Researcher: How can a nanobody cover exposed hydrophobic side chains while satisfying the charges around them? That is the problem at this site on a plasmid stabilization protein from Alphaproteobacteria.

Target: MKEIEFTSAAVRQWRKLSAATRAQIDLKLKTFAETGAGDVKALKGVSGMRLRSGDWRVLFTMTGNTITVHAVGHRREIYD

Starting nanobody: DVQLVESGGGLVQPGGSLRLSCAASGFDFSRSGMGWFRQAPGKEREFIGAIDGLDGSTYYADSEQGRFTISRDNSKNTLYLQMNSLRPEDTAVYYCAKGHSPFIDMTKPSDYAYWGQGTLVTVSS

This is the structural model for those sequences.
């Protein structure tokens, strides 16, 4: 399983999410880290990738065995 | 290098209390998911509890029934396990561990990437 870490900015965004939304994203991130499965696409014009979880978006980069989450939020509030 | 070093184990009488420490280095302790496990002779490692790396919430195995408390001191890069009302069946080697992820729902040994060497707790009169 790949390691998952969050930046300080991503932690602040995470703390604003409801418990239900956190559980949903938690599952999707762990599934991706374990298997590579998930609705993931490269971001246009910048480095990094985007994971979709319903109306929610997770922006991340990968280096070696580590997934670094830079942002989490609603699709209306985060670059998709 | 990730290192986890448990300390504070020893001999304690039934009904007593003990606080274990886990000194951490080589990673961002303040945003990491951490857990405590124990292993009695001849048994598999048993989950005790975990602390979330994102919001600091804690989760405990049902078997502990409020006797144990996990805390962390980020200024010292140290994880703690406070154990109260100790019983002979709590005798085990106690391990701290760093999760593959910062999330609280890490209850299996396979959810943890790095382990300490353990500290022995013996509960006996």
């Amino acid at each position: 399983m790949k390691e998952i870490e969050f930046t300080s900015a991503a932690v602040r965004q995470w703390r604003k999410l409801s418990a239900a939304t956190r559980a949903q994203i938690d599952l999707k991130l762990k599934t991706f880290a374990e298997t590579g499965a998930g609705d993931v696409k490269a971001l246009k014009g910048v480095s990094g990738m985007r994971l979709r979880s319903g109306d929610w978006r997770v922006l991340f980069t990968m280096t070696g065995n580590t997934i670094t989450v830079h942002a989490v939020g609603h699709r209306r509030e985060i670059y998709d | 290098d990730v290192q986890l070093v448990e300390s504070g184990g020893g001999l304690v009488q039934p009904g007593g209390s003990l606080r274990l420490s886990c000194a951490a280095s080589g990673f961002d302790f303040s945003r990491s998911g951490m857990g405590w496990f124990r292993q009695a002779p001849g048994k598999e490692r048993e989950f005790i509890g975990a602390i979330d790396g994102l919001d600091g919430s804690t989760y405990y195995a049902d078997s502990e029934q409020g006797r144990f408390t996990i805390s962390r001191d980020n200024s010292k890069n140290t994880l703690y396990l406070q154990m109260n009302s100790l019983r002979p069946e709590d005798t085990a080697v106690y391990y701290c561990a760093k999760g593959h992820s910062p999330f609280i729902d890490m209850t299996k040994p396979s959810d943890y990437a790095y382990w300490g060497q353990g500290t022995l707790v013996t509960v006996s009169s």

Modeller: All structures and outcomes here are computed rather than measured, by comparing how predicted interfaces score. Each variant is judged against the parent, the best design so far. Numbering is sequential, and residues are the binder's unless assigned to the target.

Researcher: What does R31K+L54G do?

Modeller: Predicted binding is weaker. In the parent, CDR1's Arg31 hydrogen-bonds to target Ser8 and the backbone of target Phe6, while CDR2's Leu54 rests against target Phe6 and Trp14. The variant cannot be placed reliably, but lysine offers fewer hydrogen-bond donors and glycine no side chain.

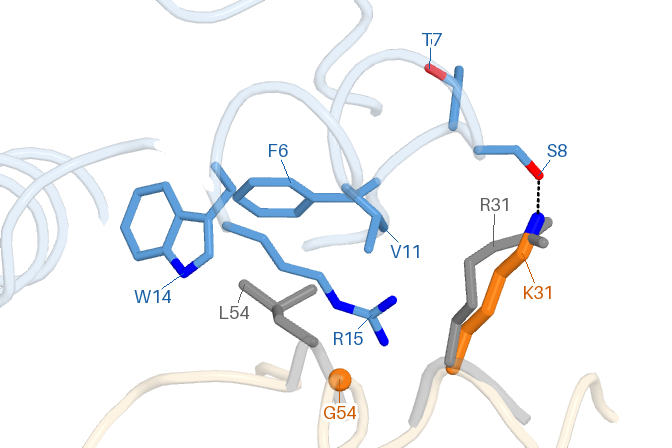
R31K+L54G near target Phe6, Ser8 and Trp14, with old side chains gray, new ones orange and target residues blue. The close-ups each come from a single predicted structure, whose polar contacts are dashed; some don't hold up in repeat predictions, and the text doesn't count them.

Researcher: And D55R+P102E?

Modeller: It is far inferior by the score. CDR2's Asp55 forms a salt bridge with target Arg22, and CDR3's Pro102 covers target Ile4 and Phe6. The new geometry is uncertain; charge repulsion and a buried carboxylate are plausible costs.

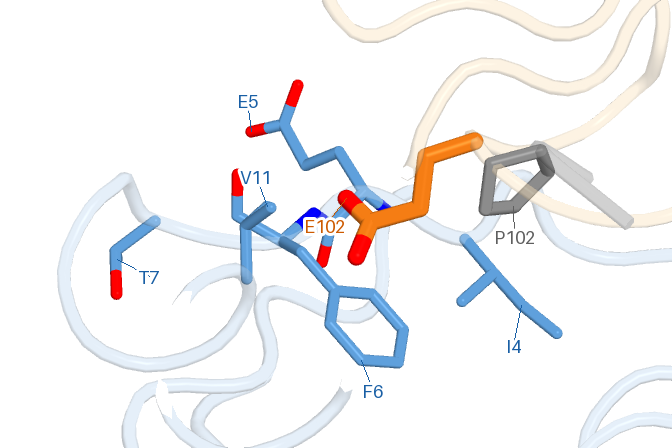
P102E overlaid on the parent's pose, near target Ile4 and Phe6.

Researcher: What about L54T+G99R?

Modeller: The pair is predicted to be deleterious, with no dependable structure. Threonine offers target Trp14 less hydrocarbon than leucine, and arginine may crowd CDR3 where Gly99 only grazes target Glu3.

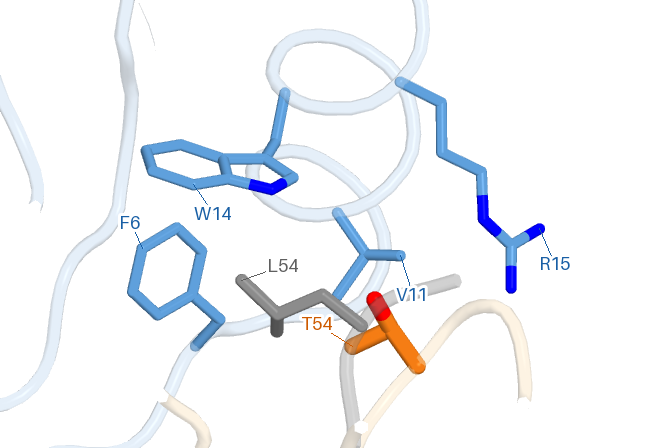
L54T on the parent's pose, beside target Phe6 and Trp14.

Researcher: L54S+S101E?

Modeller: This is expected to be a weaker binder. Its contacts are unresolved, but serine shrinks the hydrophobic side chain at 54, and glutamate adds charge where Ser101 meets target Ile4.

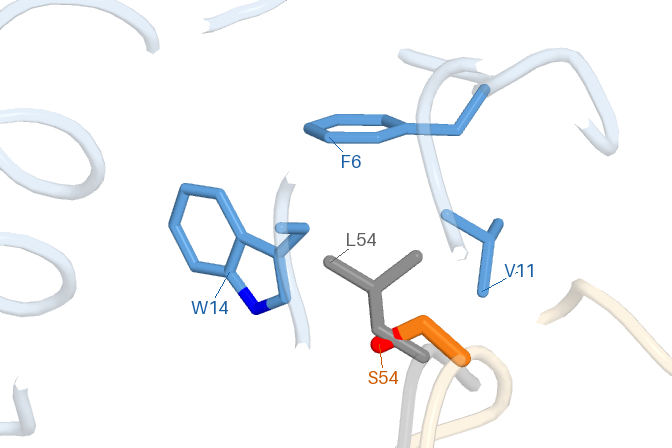
L54S superimposed on the parent's pose, near target Phe6 and Trp14.

Researcher: How does H100W+F103Q fare?

Modeller: It is less likely to bind, by the model, and its placement is unclear. His100 lies against target Met1, while Phe103 nestles among target Phe6, Trp14, Asp26, Leu29 and Lys30. Glutamine probably fills that pocket poorly, though the bulky tryptophan could also contribute.

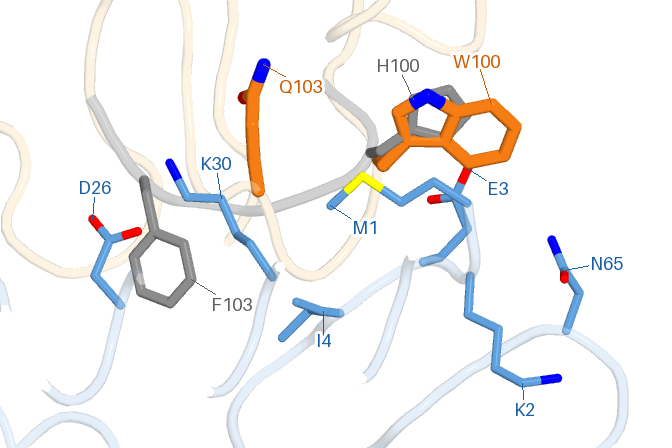
H100W+F103Q on the parent's pose, near target Met1, Asp26 and Lys30.

Researcher: And G99N+F103K+A113N?

Modeller: Predicted binding is much weaker. Gly99 and Ala113 merely brush target Glu3, so suspicion falls on lysine's charge in the largely hydrophobic pocket, although no trustworthy structure confirms this.

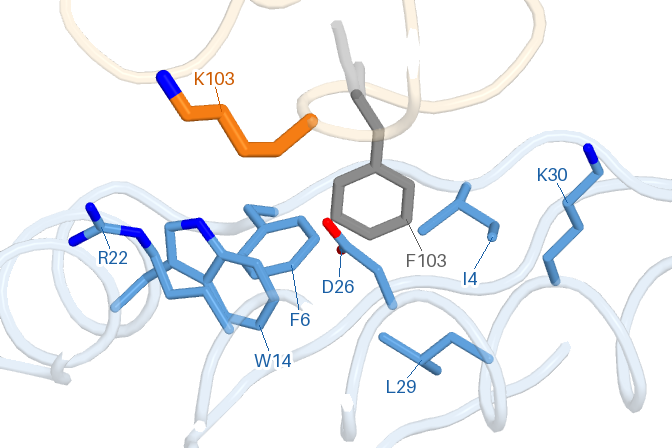
F103K among target Phe6, Trp14 and Leu29.

Researcher: What of H100N+S101V+P102M?

Modeller: It is inferior by the score. This stretch follows a target strand, with His100 bonded backbone to backbone with target Ile4. The new arrangement is undetermined, but losing proline's rigidity may loosen the pairing.

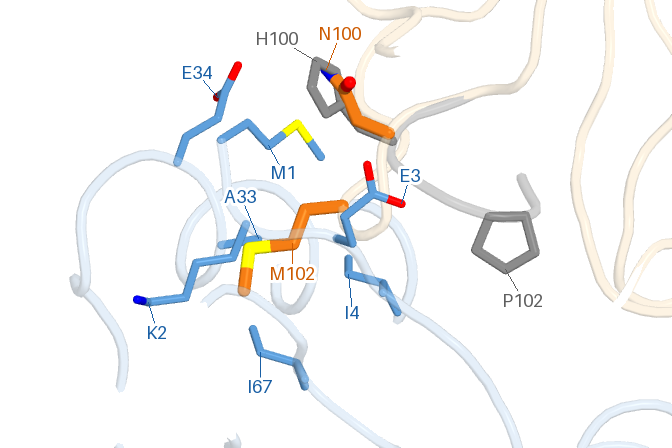
H100N+P102M laid onto the parent's pose, near target Met1 and Ile4.

Researcher: S30D+H100R+P102S?

Modeller: The model makes binding less likely and settles on no pose. Ser30 has no lasting target contact, so the likelier costs are losing histidine against target Met1 or proline against target Ile4 and Phe6.

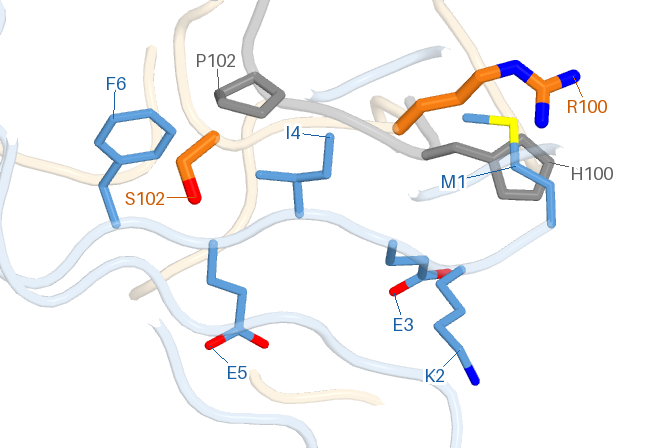
H100R+P102S beside target Met1, Ile4 and Phe6.

Researcher: And R31Q+P102T?

Modeller: This is predicted to be strongly deleterious. Glutamine may not reach arginine's partners, target Phe6 and Ser8, and threonine lacks proline's ring. Without a reliable structure, both explanations are inferences.

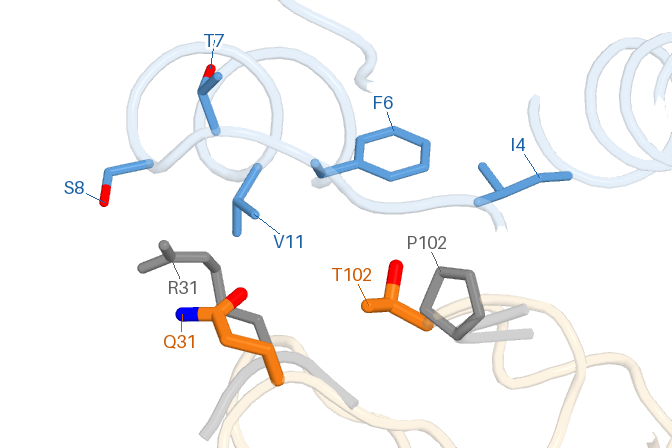
R31Q+P102T near target Ile4, Phe6 and Ser8.

Researcher: What happens with G99H+D105Q?

Modeller: A weaker binder is expected, of uncertain geometry. CDR3's Asp105 pairs with target Lys30 but sits near the like charge of target Asp26. Glutamine removes both attraction and repulsion, while histidine may strain the loop at 99.

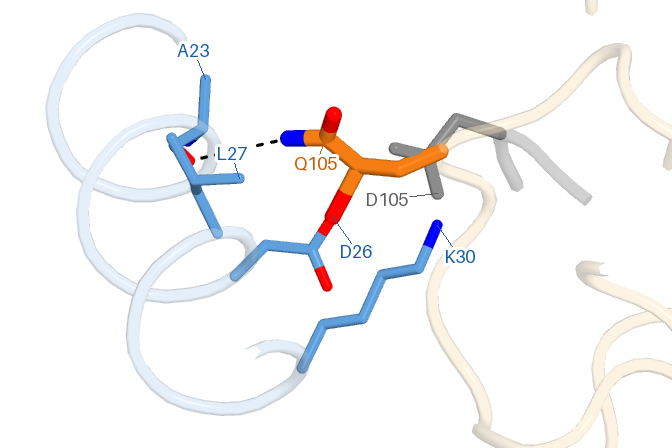
D105Q near target Asp26 and Lys30.

Researcher: L54Y+F103Y?

Modeller: Predicted binding is weaker, and the contacts cannot be assigned. Both parent residues press against target Phe6 and Trp14, where there may be little room for extra bulk or hydroxyl groups.

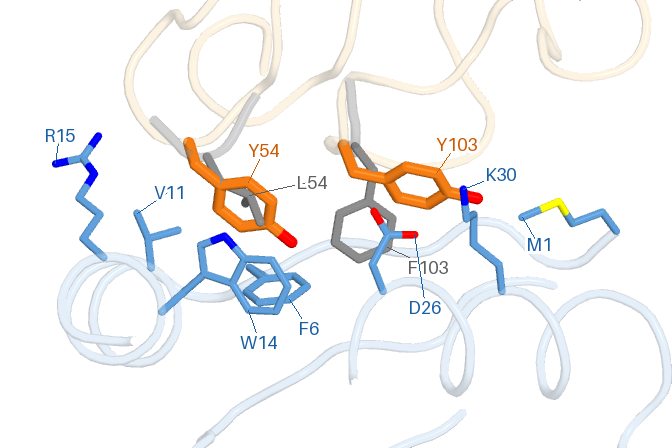
L54Y+F103Y on the parent's pose, around target Phe6 and Trp14.

Researcher: How about D55W+A113R?

Modeller: By the score, it is inferior. Tryptophan forfeits the salt bridge to target Arg22. Arginine could in principle pair with target Glu3, but the pose is too uncertain to tell.

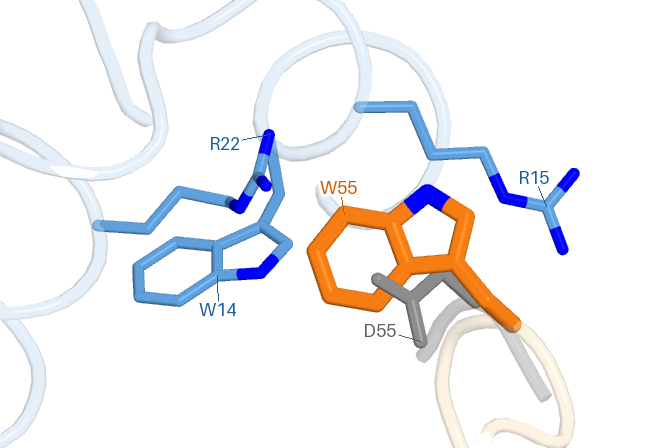
D55W beside target Trp14, Arg15 and Arg22.

Researcher: And L54I+H100R+P102E?

Modeller: It is far less likely to bind, by the model. No clear structure emerges, but both variants carrying Glu102 fall sharply, suggesting that charge is unwelcome against target Ile4 and Phe6.

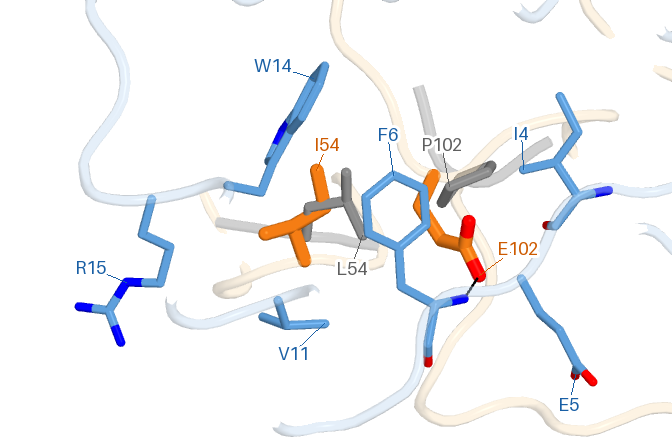
L54I+P102E near target Ile4, Phe6 and Trp14.

Researcher: P102I+F103Y+D105E?

Modeller: Together they are predicted to be deleterious. The side chains remain nonpolar, aromatic and acidic respectively, so exact shape may matter around target Phe6 and Lys30, though their placement is unknown.

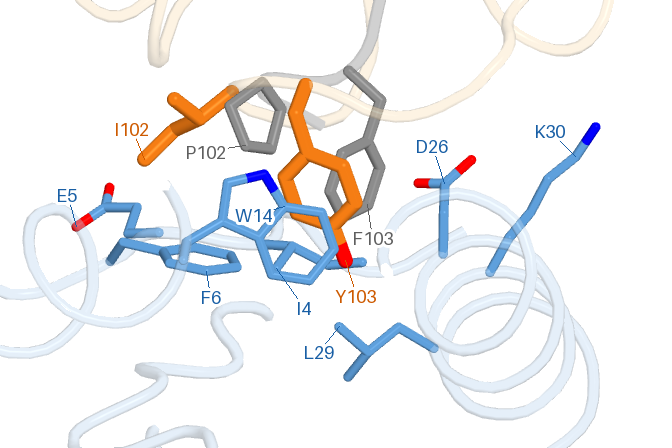
P102I+F103Y among target Ile4, Phe6 and Leu29.

Researcher: What about H100R+D105P?

Modeller: It is superior by the score and becomes the parent. Arg100 keeps the backbone bond to target Ile4 but gives up packing against target Met1. Pro105 makes no persistent contact, shedding both the bridge to target Lys30 and the repulsion from target Asp26. Meanwhile, Arg31 trades its hydrogen bond to target Ser8 for packing against target Thr7, Ser8 and Val11. Less repulsion or a stiffer loop could explain the gain, but neither substitution is isolated.

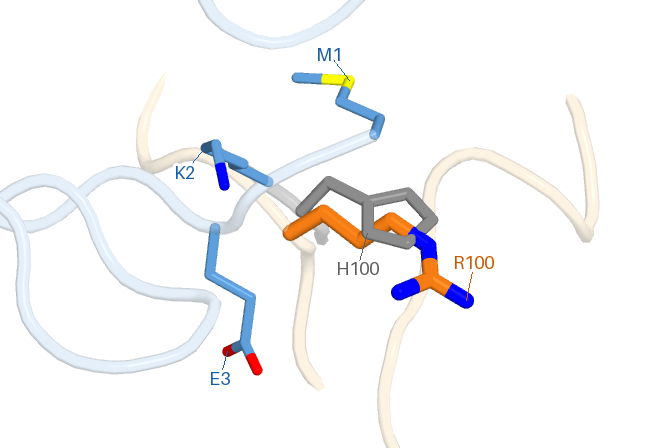
H100R beside target Met1, Lys2 and Glu3.

Researcher: And D28T+D52N+S101Y?

Modeller: Predicted binding is much stronger, and all three carry forward into the new parent. Where serine touched only target Ile4, Tyr101 also lies against target Lys30 and Glu34, hydrogen-bonding to the latter. Position 28 still makes no steady contact, and Asn52 just skims target Trp14. Asp55 gains packing against target Trp14, as does Tyr114 against target Glu3, while Phe103 exchanges target Trp14 for Ile4. Tyrosine is the likeliest contributor, its ring and hydroxyl suiting this mixed surface.

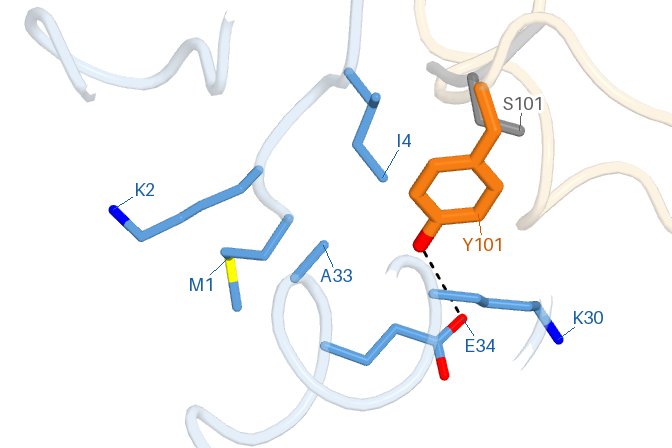
S101Y among target Ile4, Lys30 and Glu34.

Researcher: What does D55Y+F103H do?

Modeller: A much weaker binder is expected. Tyr55 contacts target Trp14, Arg15 and Arg22, but a hydrogen bond replaces the salt bridge. His103 stays in the pocket, meeting target Phe6 and Trp14 instead of Ile4 and Lys30. The added contacts apparently cannot repay a lost charge pair and a more polar ring.

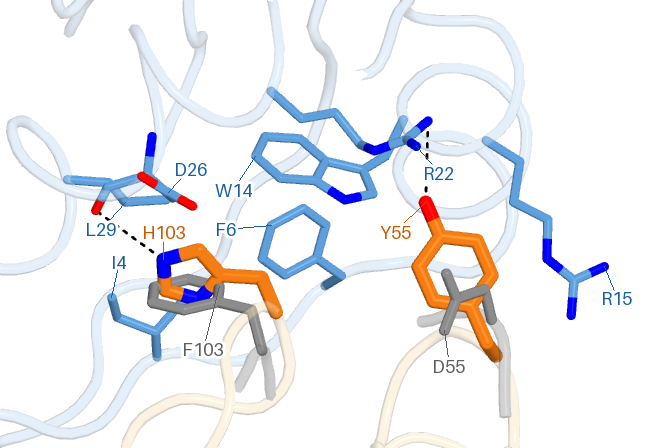
D55Y+F103H near target Trp14, Arg22 and Leu29.

Researcher: R100H+Y101S?

Modeller: This is far inferior by the score. His100 regains target Met1, but Ser101 loses target Lys30 and Glu34, and Ala113 and Tyr114 lose contacts with target Glu3. That supports a role for Tyr101, although position 100 changes too.

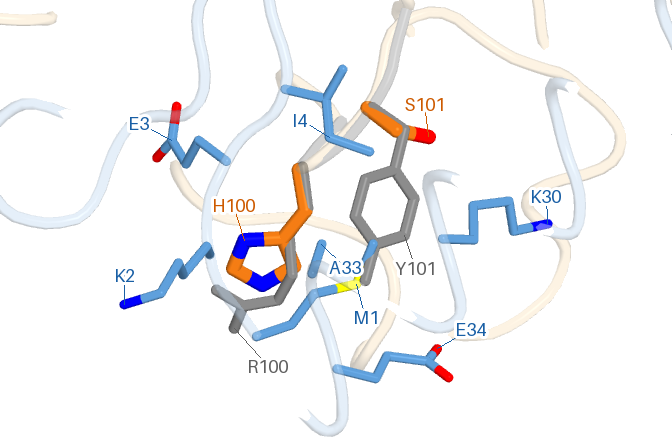
R100H+Y101S near target Met1, Ile4 and Glu34.

Researcher: And N52R+L54D+Y114Q?

Modeller: The combination is predicted to be highly deleterious. Arg52 finds no stable partner, and Gln114 keeps the hydrogen bond to target Glu3 without tyrosine's packing. Asp54 hydrogen-bonds to target Trp14 but leaves target Phe6, and Asp55 loses its salt bridge. A carboxylate probably substitutes poorly for leucine on this aromatic patch.

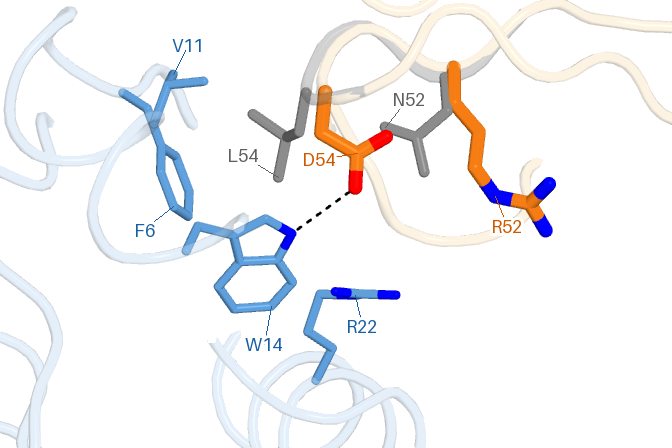
N52R+L54D near target Phe6, Trp14 and Arg22.

Researcher: Which design ranks highest overall?

Modeller: The one carrying D28T+D52N+H100R+S101Y+D105P, with a confidently modelled interface and much stronger predicted binding than the start.

Its sequence: DVQLVESGGGLVQPGGSLRLSCAASGFTFSRSGMGWFRQAPGKEREFIGAINGLDGSTYYADSEQGRFTISRDNSKNTLYLQMNSLRPEDTAVYYCAKGRYPFIPMTKPSDYAYWGQGTLVTVSS

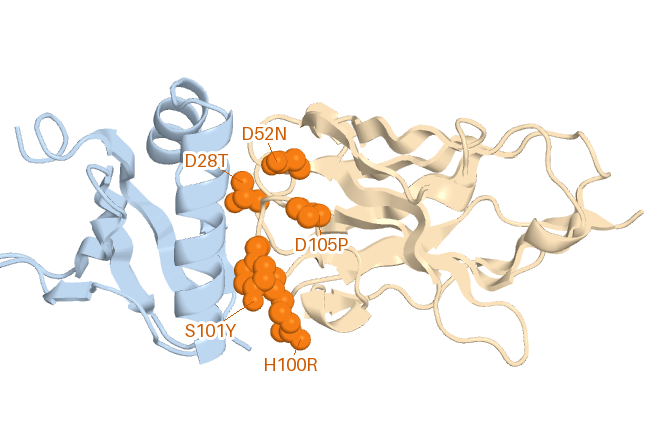
The final complex, with the target pale blue, the binder pale orange and side chains differing from the start as orange spheres.

Researcher: What does this target want from a binder?

Modeller: The predictions favor a CDR3 that pairs its backbone at 100 with target Ile4, sets Pro102 over target Ile4 and Phe6, places Phe103 against target Leu29, and extends Tyr101 to target Glu34. Leu54 completes the hydrophobic cover on target Phe6 and Trp14. Around it, they favor matched polar partners: Arg31 with the backbone of target Phe6, Asp55 with target Arg22, and Lys98 and Tyr114 with target Glu3.

They disfavor variants that put polar or charged side chains at 54, 102 or 103, enlarge Gly99, or remove the acid at 55. Because the substitutions come in groups, each single-position preference remains an inference.